# Fitting a nanobody to ribosomal protein uL18

A single tyrosine stands out among the lysines and small polar residues at this site on uL18, a protein of the bacterial large ribosomal subunit. It sits on a helix, between a lysine-rich loop and a second helix. Our binder is a 118-residue nanobody, numbered sequentially. Every structure here is computed, and every verdict on binding is a prediction about the interface, not a measurement.

Target sequence: MKLNKNKNIIKLLNKKNLPILKVFRSLTNIYSQVIDDKGKVLVSSNSLKLKNVSKNDQAVYVGNDIAEKCLNKKIKQVVFDRGSFRYIGRIKTLADSARSKGLKI

Starting nanobody: QVQLQESGGGLVQPGGSLRLSCAASGSISSIIAMGWYRQVPGKERELVATIFRDGVTYFADSARGRFTISRGNAKNTVYLQMNNLKPEDTAVYYCWSLSRSSGLRGTWGQGTQVTVSS

Backbone model:
């Protein structure tokens, strides 16, 4: 975990112990995991196998894919953890795509 | 291999509407998503909308509320309905698809010009 301030806010807001959707990005890829309150990874998705796909489309795809995997495991709602990234650009796009698929964030 | 052909662009006055079409051919059963980008000269391509094979849609903030995306009955054609057009919507609009192949592969169309002007 990167920032203590961000973890404290997420812990305070997550009174229902909902799984946490963690996201991070590199220069060329975007990654997501959904973890339970004990740190177990429940589902994950990333952009590594995408070819000839813009960074924005990578984020749209990964958001849709992680939401589908959540819903298939009956995980209907998560708390979003952006870590040290700002909630803009590809990070926001991933979250918005997941919401469009039906995951409550 | 997937090929994409856009149509429906043109000149329209502010407040008007246009419907863009994108017909896919080739290995169309492998398509899992289709969508639209636009590009103003000198700027990066901007995502507009995506429709997934199951009908789920995604819209960029700039398109939400004025544009809709839909799929034809045969599922090889995607439409972008653009309403209440503004001069800022002037751009080349590109169809885009994501399909299964060795991995997941994106394909672009050649673009269609939309010009919104008095």
């Amino acid at each position: 975990m990167k920032l203590n301030k961000n973890k404290n806010i997420i812990k305070l807001l997550n009174k229902k112990n909902l799984p946490i959707l963690k996201v991070f990005r590199s220069l060329t890829n975007i990654y997501s995991q959904v973890i339970d309150d004990k740190g177990k990874v429940l589902v994950s998705s990333n952009s590594l196998k995408l070819k000839n796909v813009s960074k924005n489309d990578q984020a749209v795809y990964v958001g849709n894919d992680i939401a589908e995997k959540c819903l298939n495991k009956k995980i209907k709602q998560v708390v979003f953890d952006r870590g040290s990234f700002r909630y803009i650009g590809r990070i926001k796009t991933l979250a918005d795509s997941a919401r469009s698929k039906g995951l409550k964030i | 291999q997937v090929q994409l052909q856009e149509s429906g662009g043109g000149l329209v006055q502010p407040g008007g509407s246009l419907r863009l079409s994108c017909a896919a051919s080739g290995s169309i059963s492998s398509i899992i998503a289709m969508g639209w980008y636009r590009q103003v000269p000198g700027k990066e391509r901007e995502l507009v909308a995506t429709i997934f094979r199951d009908g789920v849609t995604y819209f960029a903030d700039s398109a939400r509320g004025r544009f809709t995306i839909s799929r034809g009955n045969a599922k090889n054609t995607v439409y972008l309905q653009m309403n209440n057009l503004k001069p800022e919507d002037t751009a080349v609009y590109y169809c885009w698809s994501l399909s299964r192949s060795s991995g997941l592969r994106g394909t672009w169309g050649q673009g269609t010009q939309v010009t919104v002007s008095s």

That tyrosine is the target's Tyr61. The nanobody's CDR3 runs along the target's loop at Lys51, while CDR2 spans the helices from Val60 to Lys101. Each round modifies the reference, meaning the best design so far, and is judged against it.

## CDR3 and the lysine-rich loop

Round 1: what does F52S/L104P/R105K do? The binder's Phe52 rests on the target's Val60 and Asn64. Its Leu104 touches target Leu50 and Tyr61 and shares a backbone hydrogen bond with Lys51, which binder Arg105 also contacts.

Prediction: the variant binds far worse, with no reliable pose. Losing an aromatic ring could hurt, as could proline's missing backbone NH, but these effects cannot be separated.

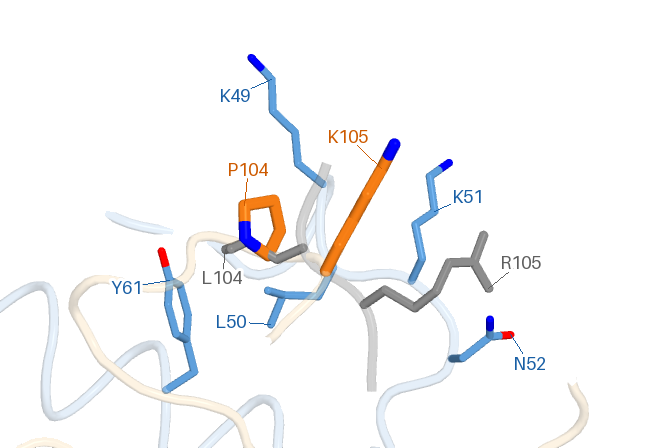
L104P and R105K near the target's Leu50, Lys51 and Tyr61, with old side chains gray, new ones orange and target residues blue. Here and below, any dashes link polar atoms that lie close in one sampled model; only those that persist from model to model count as bonds in the text.

Round 2: what about L104Y alone, replacing the leucine that lies against the target's Leu50 and Tyr61?

Prediction: it binds better and becomes the reference. Tyr104 keeps the backbone bond to target Lys51 and now lies against Lys49 and Leu50. Its broad ring probably suits the hydrocarbon stretches of both.

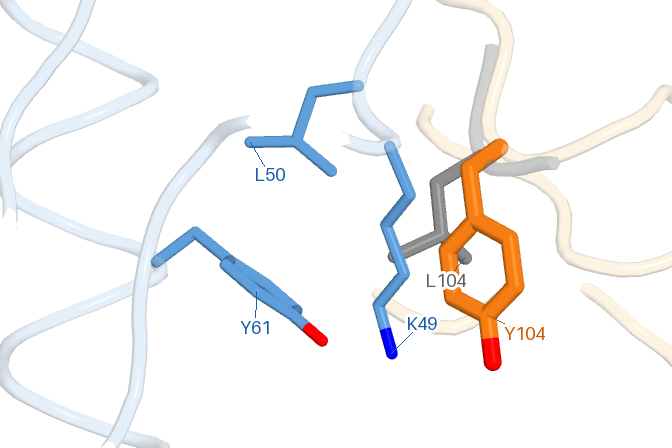
L104Y with the target's Lys49, Leu50 and Tyr61.

Round 3: how does Y104I/R105Y fare? The binder's Tyr104 covers target Lys49 and Leu50, and its Arg105 leans on Lys51.

Prediction: binding is much worse, and the model finds no convincing arrangement. Moving the ring one position along apparently fails to replace it, though either substitution could be responsible.

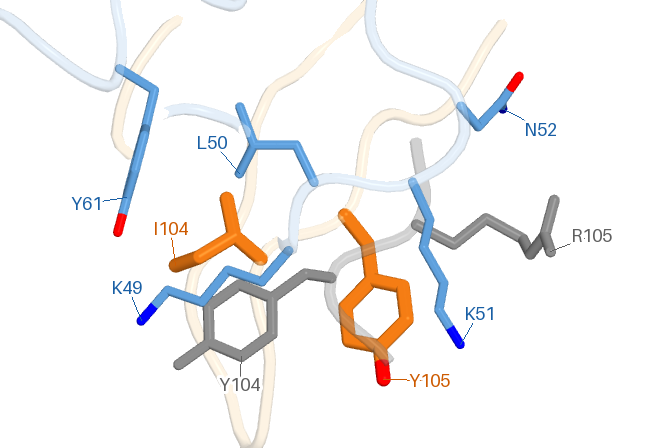
Y104I and R105Y beside the target's Lys49, Leu50 and Lys51.

Round 4: and I28T/Y104I? The binder's Ile28, in CDR1, has no consistent target contact, while Tyr104 meets the target's Lys49, Leu50 and Lys51.

Prediction: this also binds far worse. Ile104 makes backbone bonds to target Lys49 and Lys51 and touches Leu50 and Tyr61, but the pose shifts and the binder's Tyr37, Leu98 and Arg105 each lose a contact. Thr28 stays clear of the target, which points to isoleucine as the poor fit without proving it.

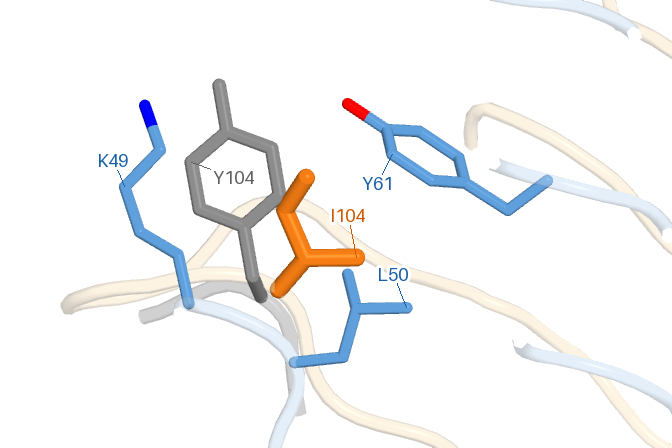
Y104I with the target's Lys49, Leu50 and Tyr61.

Round 5: what happens with G103D, where the binder's glycine only grazes the target's Lys49 and Lys51?

Prediction: a large drop in binding, with no dependable pose. An acid beside two lysines sounds attractive, and the contacts do not explain the result.

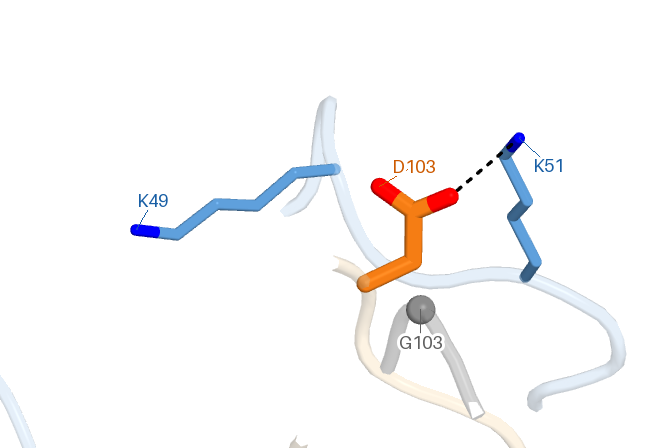
G103D near the target's Lys49 and Lys51.

## Across the helices and back to the loop

Round 6: how about F52L/L98F/Y104S? The binder's Phe52 contacts target Val60 and Asn64, its Leu98 contacts Leu50 and Tyr61, and its Tyr104 contacts Lys49 and Leu50.

Prediction: the nanobody binds much worse and has no clear placement. Two rings disappear and another arrives, so both lost packing and crowding are plausible.

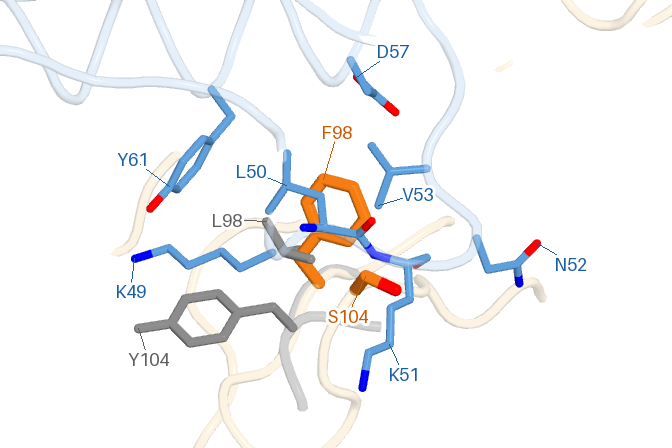
L98F and Y104S, laid onto the earlier design's pose, near the target's Lys49, Leu50 and Tyr61.

Round 7: what does V56T change? This CDR2 valine sits against the target's Ser100 and Lys101.

Prediction: binding is about the same, and the reference stays. Threonine has nearly valine's shape and keeps both contacts, so this polar patch seems to accept either.

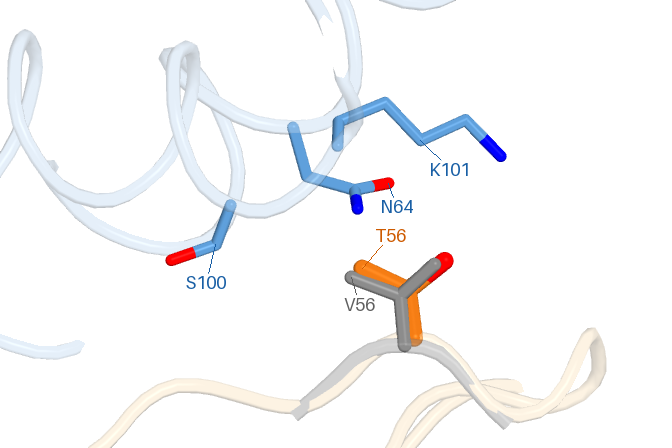
V56T with the target's Asn64, Ser100 and Lys101.

Round 8: what about V56T/G106Y? Besides that valine on target Ser100 and Lys101, this replaces the binder's Gly106, whose backbone bonds to target Lys51 and Asn52.

Prediction: the pair binds better, and both substitutions enter the reference. Tyr106 gives up those backbone bonds but rests on target Val53 and Asp57, and hydrogen-bonds to Asp57 and to the side chain and backbone of Ser54. Thr56 keeps Lys101, while the binder's Tyr37, Trp96 and Leu98 each shed a contact. Since V56T alone was neutral, the tyrosine probably supplies the gain.

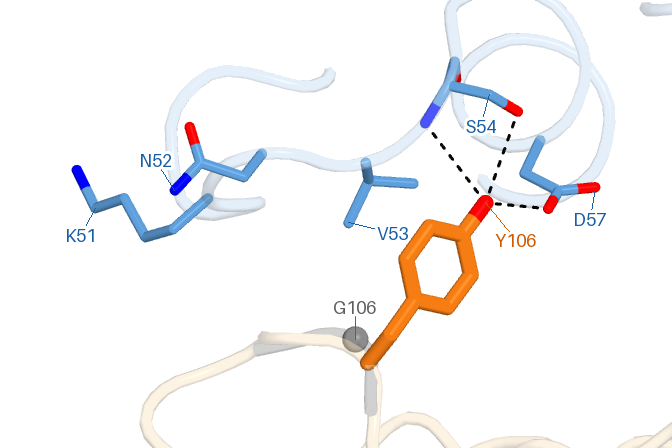
G106Y among the target's Val53, Ser54 and Asp57.

Round 9: where does I32W/Y104Q lead? The binder's Ile32 touches target Tyr61, and its Tyr104 lies on Lys49 and Leu50.

Prediction: far worse binding, without a trustworthy pose. Tryptophan may be too bulky, or glutamine may be a poor substitute for the ring.

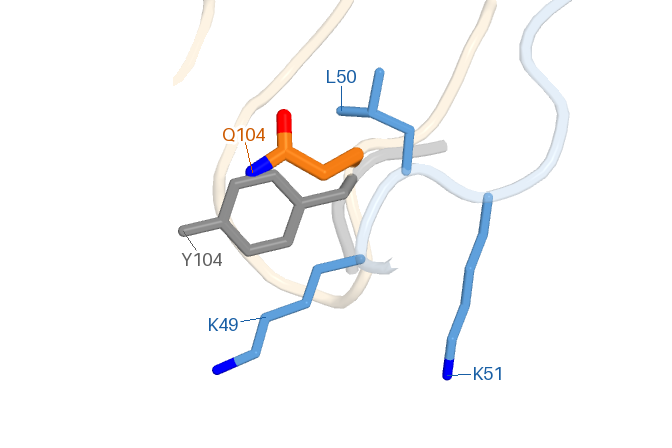
Y104Q with the target's Lys49, Leu50 and Lys51.

Round 10: what is the effect of Y106L? The binder's tyrosine contacts target Val53 and hydrogen-bonds to Ser54 and Asp57.

Prediction: the design binds much worse, and no firm pose emerges. Leucine cannot make those side-chain hydrogen bonds, which likely accounts for part of the loss.

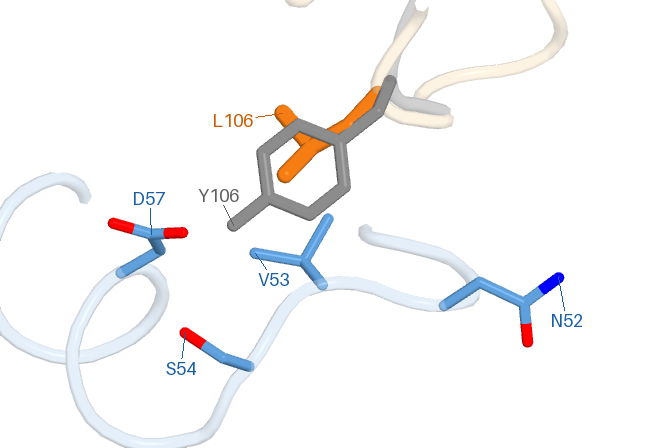
Y106L near the target's Val53, Ser54 and Asp57.

Round 11: and Y58W/Y104R? The binder's Tyr58 spans both target helices at Val60, Asp96 and Ser97, while its Tyr104 covers Lys49 and Leu50.

Prediction: binding falls sharply, with the placement uncertain. Arginine brings positive charge toward the target's lysines and tryptophan needs extra room, so either could be at fault.

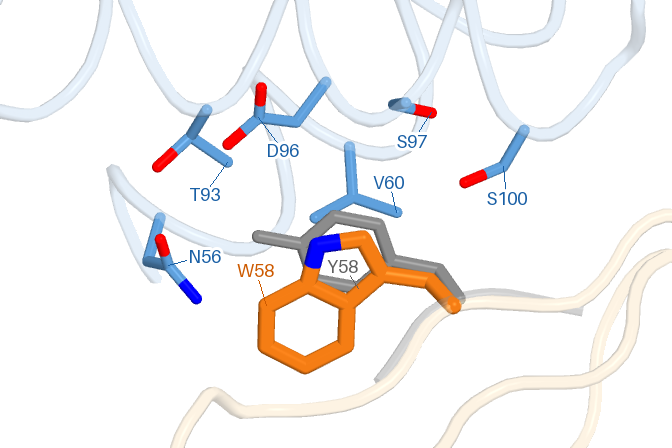
Y58W, laid onto the earlier design's pose, with the target's Val60, Asp96 and Ser97.

Round 12: what comes of A33M/T57D/G103D? The binder's Ala33 has no regular target contact, its Thr57 brushes target Ser100, and its Gly103 skims Lys49 and Lys51.

Prediction: this binds better and takes over as the reference. Met33 reaches target Val60 and Tyr61, binder Asp57 makes a backbone hydrogen bond with Ser100, and Asp103 forms a salt bridge with Lys51. No single substitution can claim the gain. G103D alone fared badly on an earlier reference, so its value seems to depend on the surrounding residues.

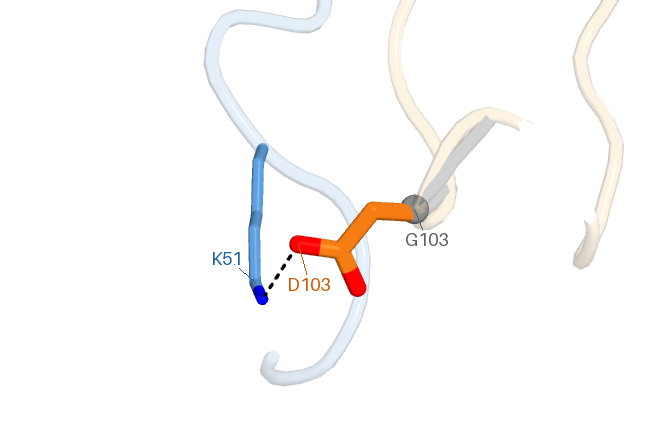
G103D with the target's Lys51.

## Around Val53 and the flanking lysines

Round 13: what does D103G/Y106G do? The binder's Asp103 pairs with target Lys51, and its Tyr106 engages Val53, Ser54 and Asp57.

Prediction: it binds far worse. Gly106 recovers the backbone bonds to target Lys51 and Asn52, and a few contacts appear elsewhere. These apparently cannot make up for losing both the Lys51 salt bridge and the tyrosine's interactions.

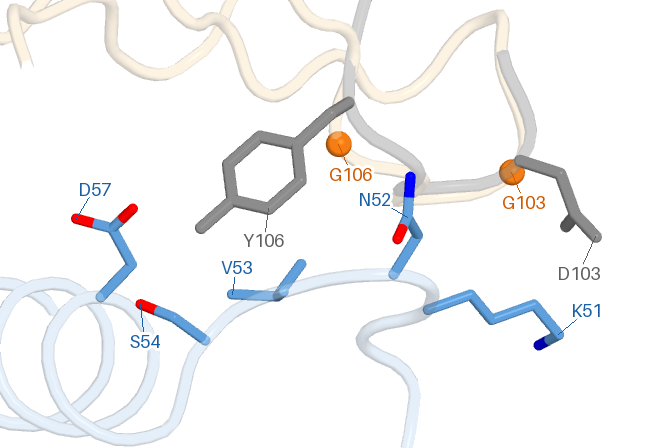
D103G and Y106G along the target's Lys51, Val53, Ser54 and Asp57.

Round 14: how does Y106M compare with the tyrosine, which rests on target Val53 and bonds to Ser54 and Asp57?

Prediction: methionine binds worse. It still touches target Val53 but makes none of the hydrogen bonds, and the binder's Trp96 and Leu98 each lose a contact. Hydrophobic packing alone seems insufficient.

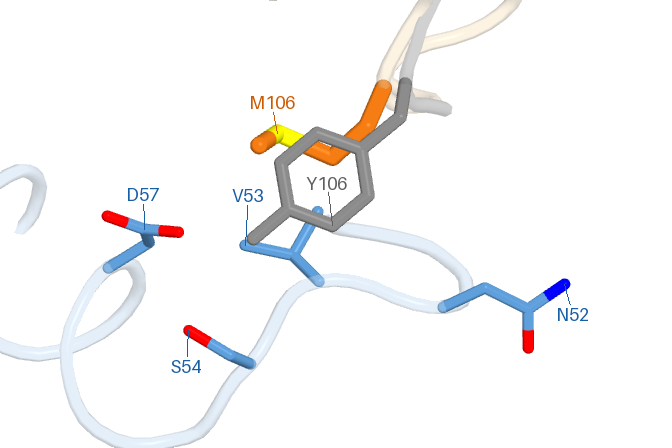
Y106M with the target's Val53, Ser54 and Asp57.

Round 15: what about Y106I, at the same spot against the target's Val53, Ser54 and Asp57?

Prediction: binding is worse here too. Ile106 retains only target Val53, and binder Leu98 trades Val53 for Leu50. The missing hydrogen bonds are again the likely cost, though the contacts do not explain why leucine suffered more.

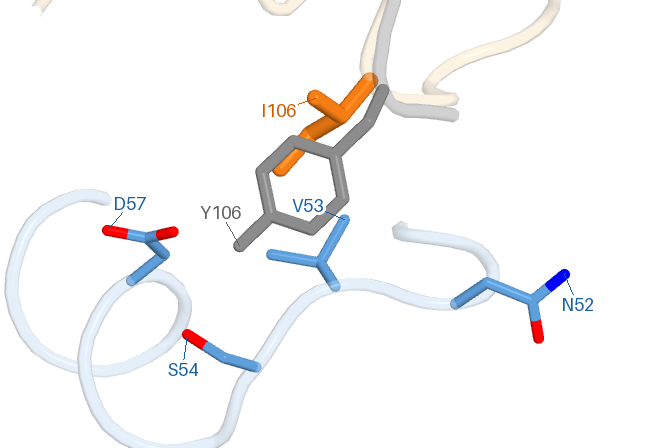
Y106I with the target's Val53, Ser54 and Asp57.

Round 16: what happens with D54L/R105L? The binder's Asp54 forms a salt bridge with target Lys101, and its Arg105 lies along Lys51.

Prediction: the variant binds much worse. Neither leucine holds a steady target contact, and binder Tyr37 loses its hydrogen bond to target Ser54. The missing salt bridge is a plausible cause, but both ends of the interface change together.

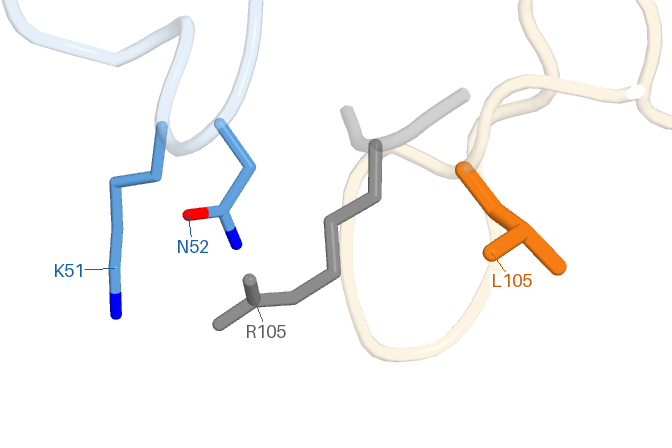
R105L near the target's Lys51 and Asn52.

## What this surface wants

The best design is the reference from round 12, carrying A33M/V56T/T57D/G103D/L104Y/G106Y. It is predicted to bind far better than the starting nanobody, with a confidently modelled interface.

Final nanobody: QVQLQESGGGLVQPGGSLRLSCAASGSISSIIMMGWYRQVPGKERELVATIFRDGTDYFADSARGRFTISRGNAKNTVYLQMNNLKPEDTAVYYCWSLSRSSDYRYTWGQGTQVTVSS

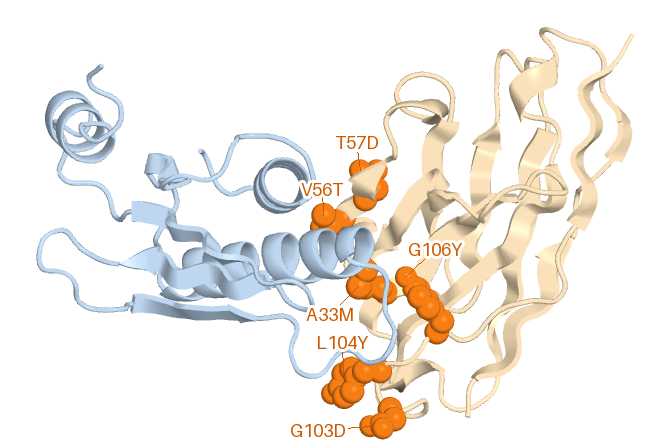
The whole final complex, with the target pale blue, the binder pale orange and side chains that differ from the start as orange spheres.

The predictions favor two tyrosines in CDR3. Binder position 104 needs a broad side chain over target Lys49 and Leu50, with its backbone free to bond to Lys51. Position 106 does best with a ring that covers target Val53 and hydrogen-bonds to Ser54 and Asp57, which the framework's Tyr37 also engages.

On the helices, the favored design surrounds target Val60 and Tyr61 with the binder's hydrophobic Ile32, Met33, Phe52 and Tyr58. At the edges, binder Asp54 and Asp103 pair with target Lys101 and Lys51. These assignments are less certain, since they rest on combined substitutions, and Asp103 appears to depend on context. Binder position 56 accepts valine or threonine.

The predictions argue against purely aliphatic side chains at binder position 106 and against giving up the ring at 104. They also suggest caution about shrinking Phe52, enlarging Ile32 or Tyr58 to tryptophan, or stripping away the acids that face the target's lysines.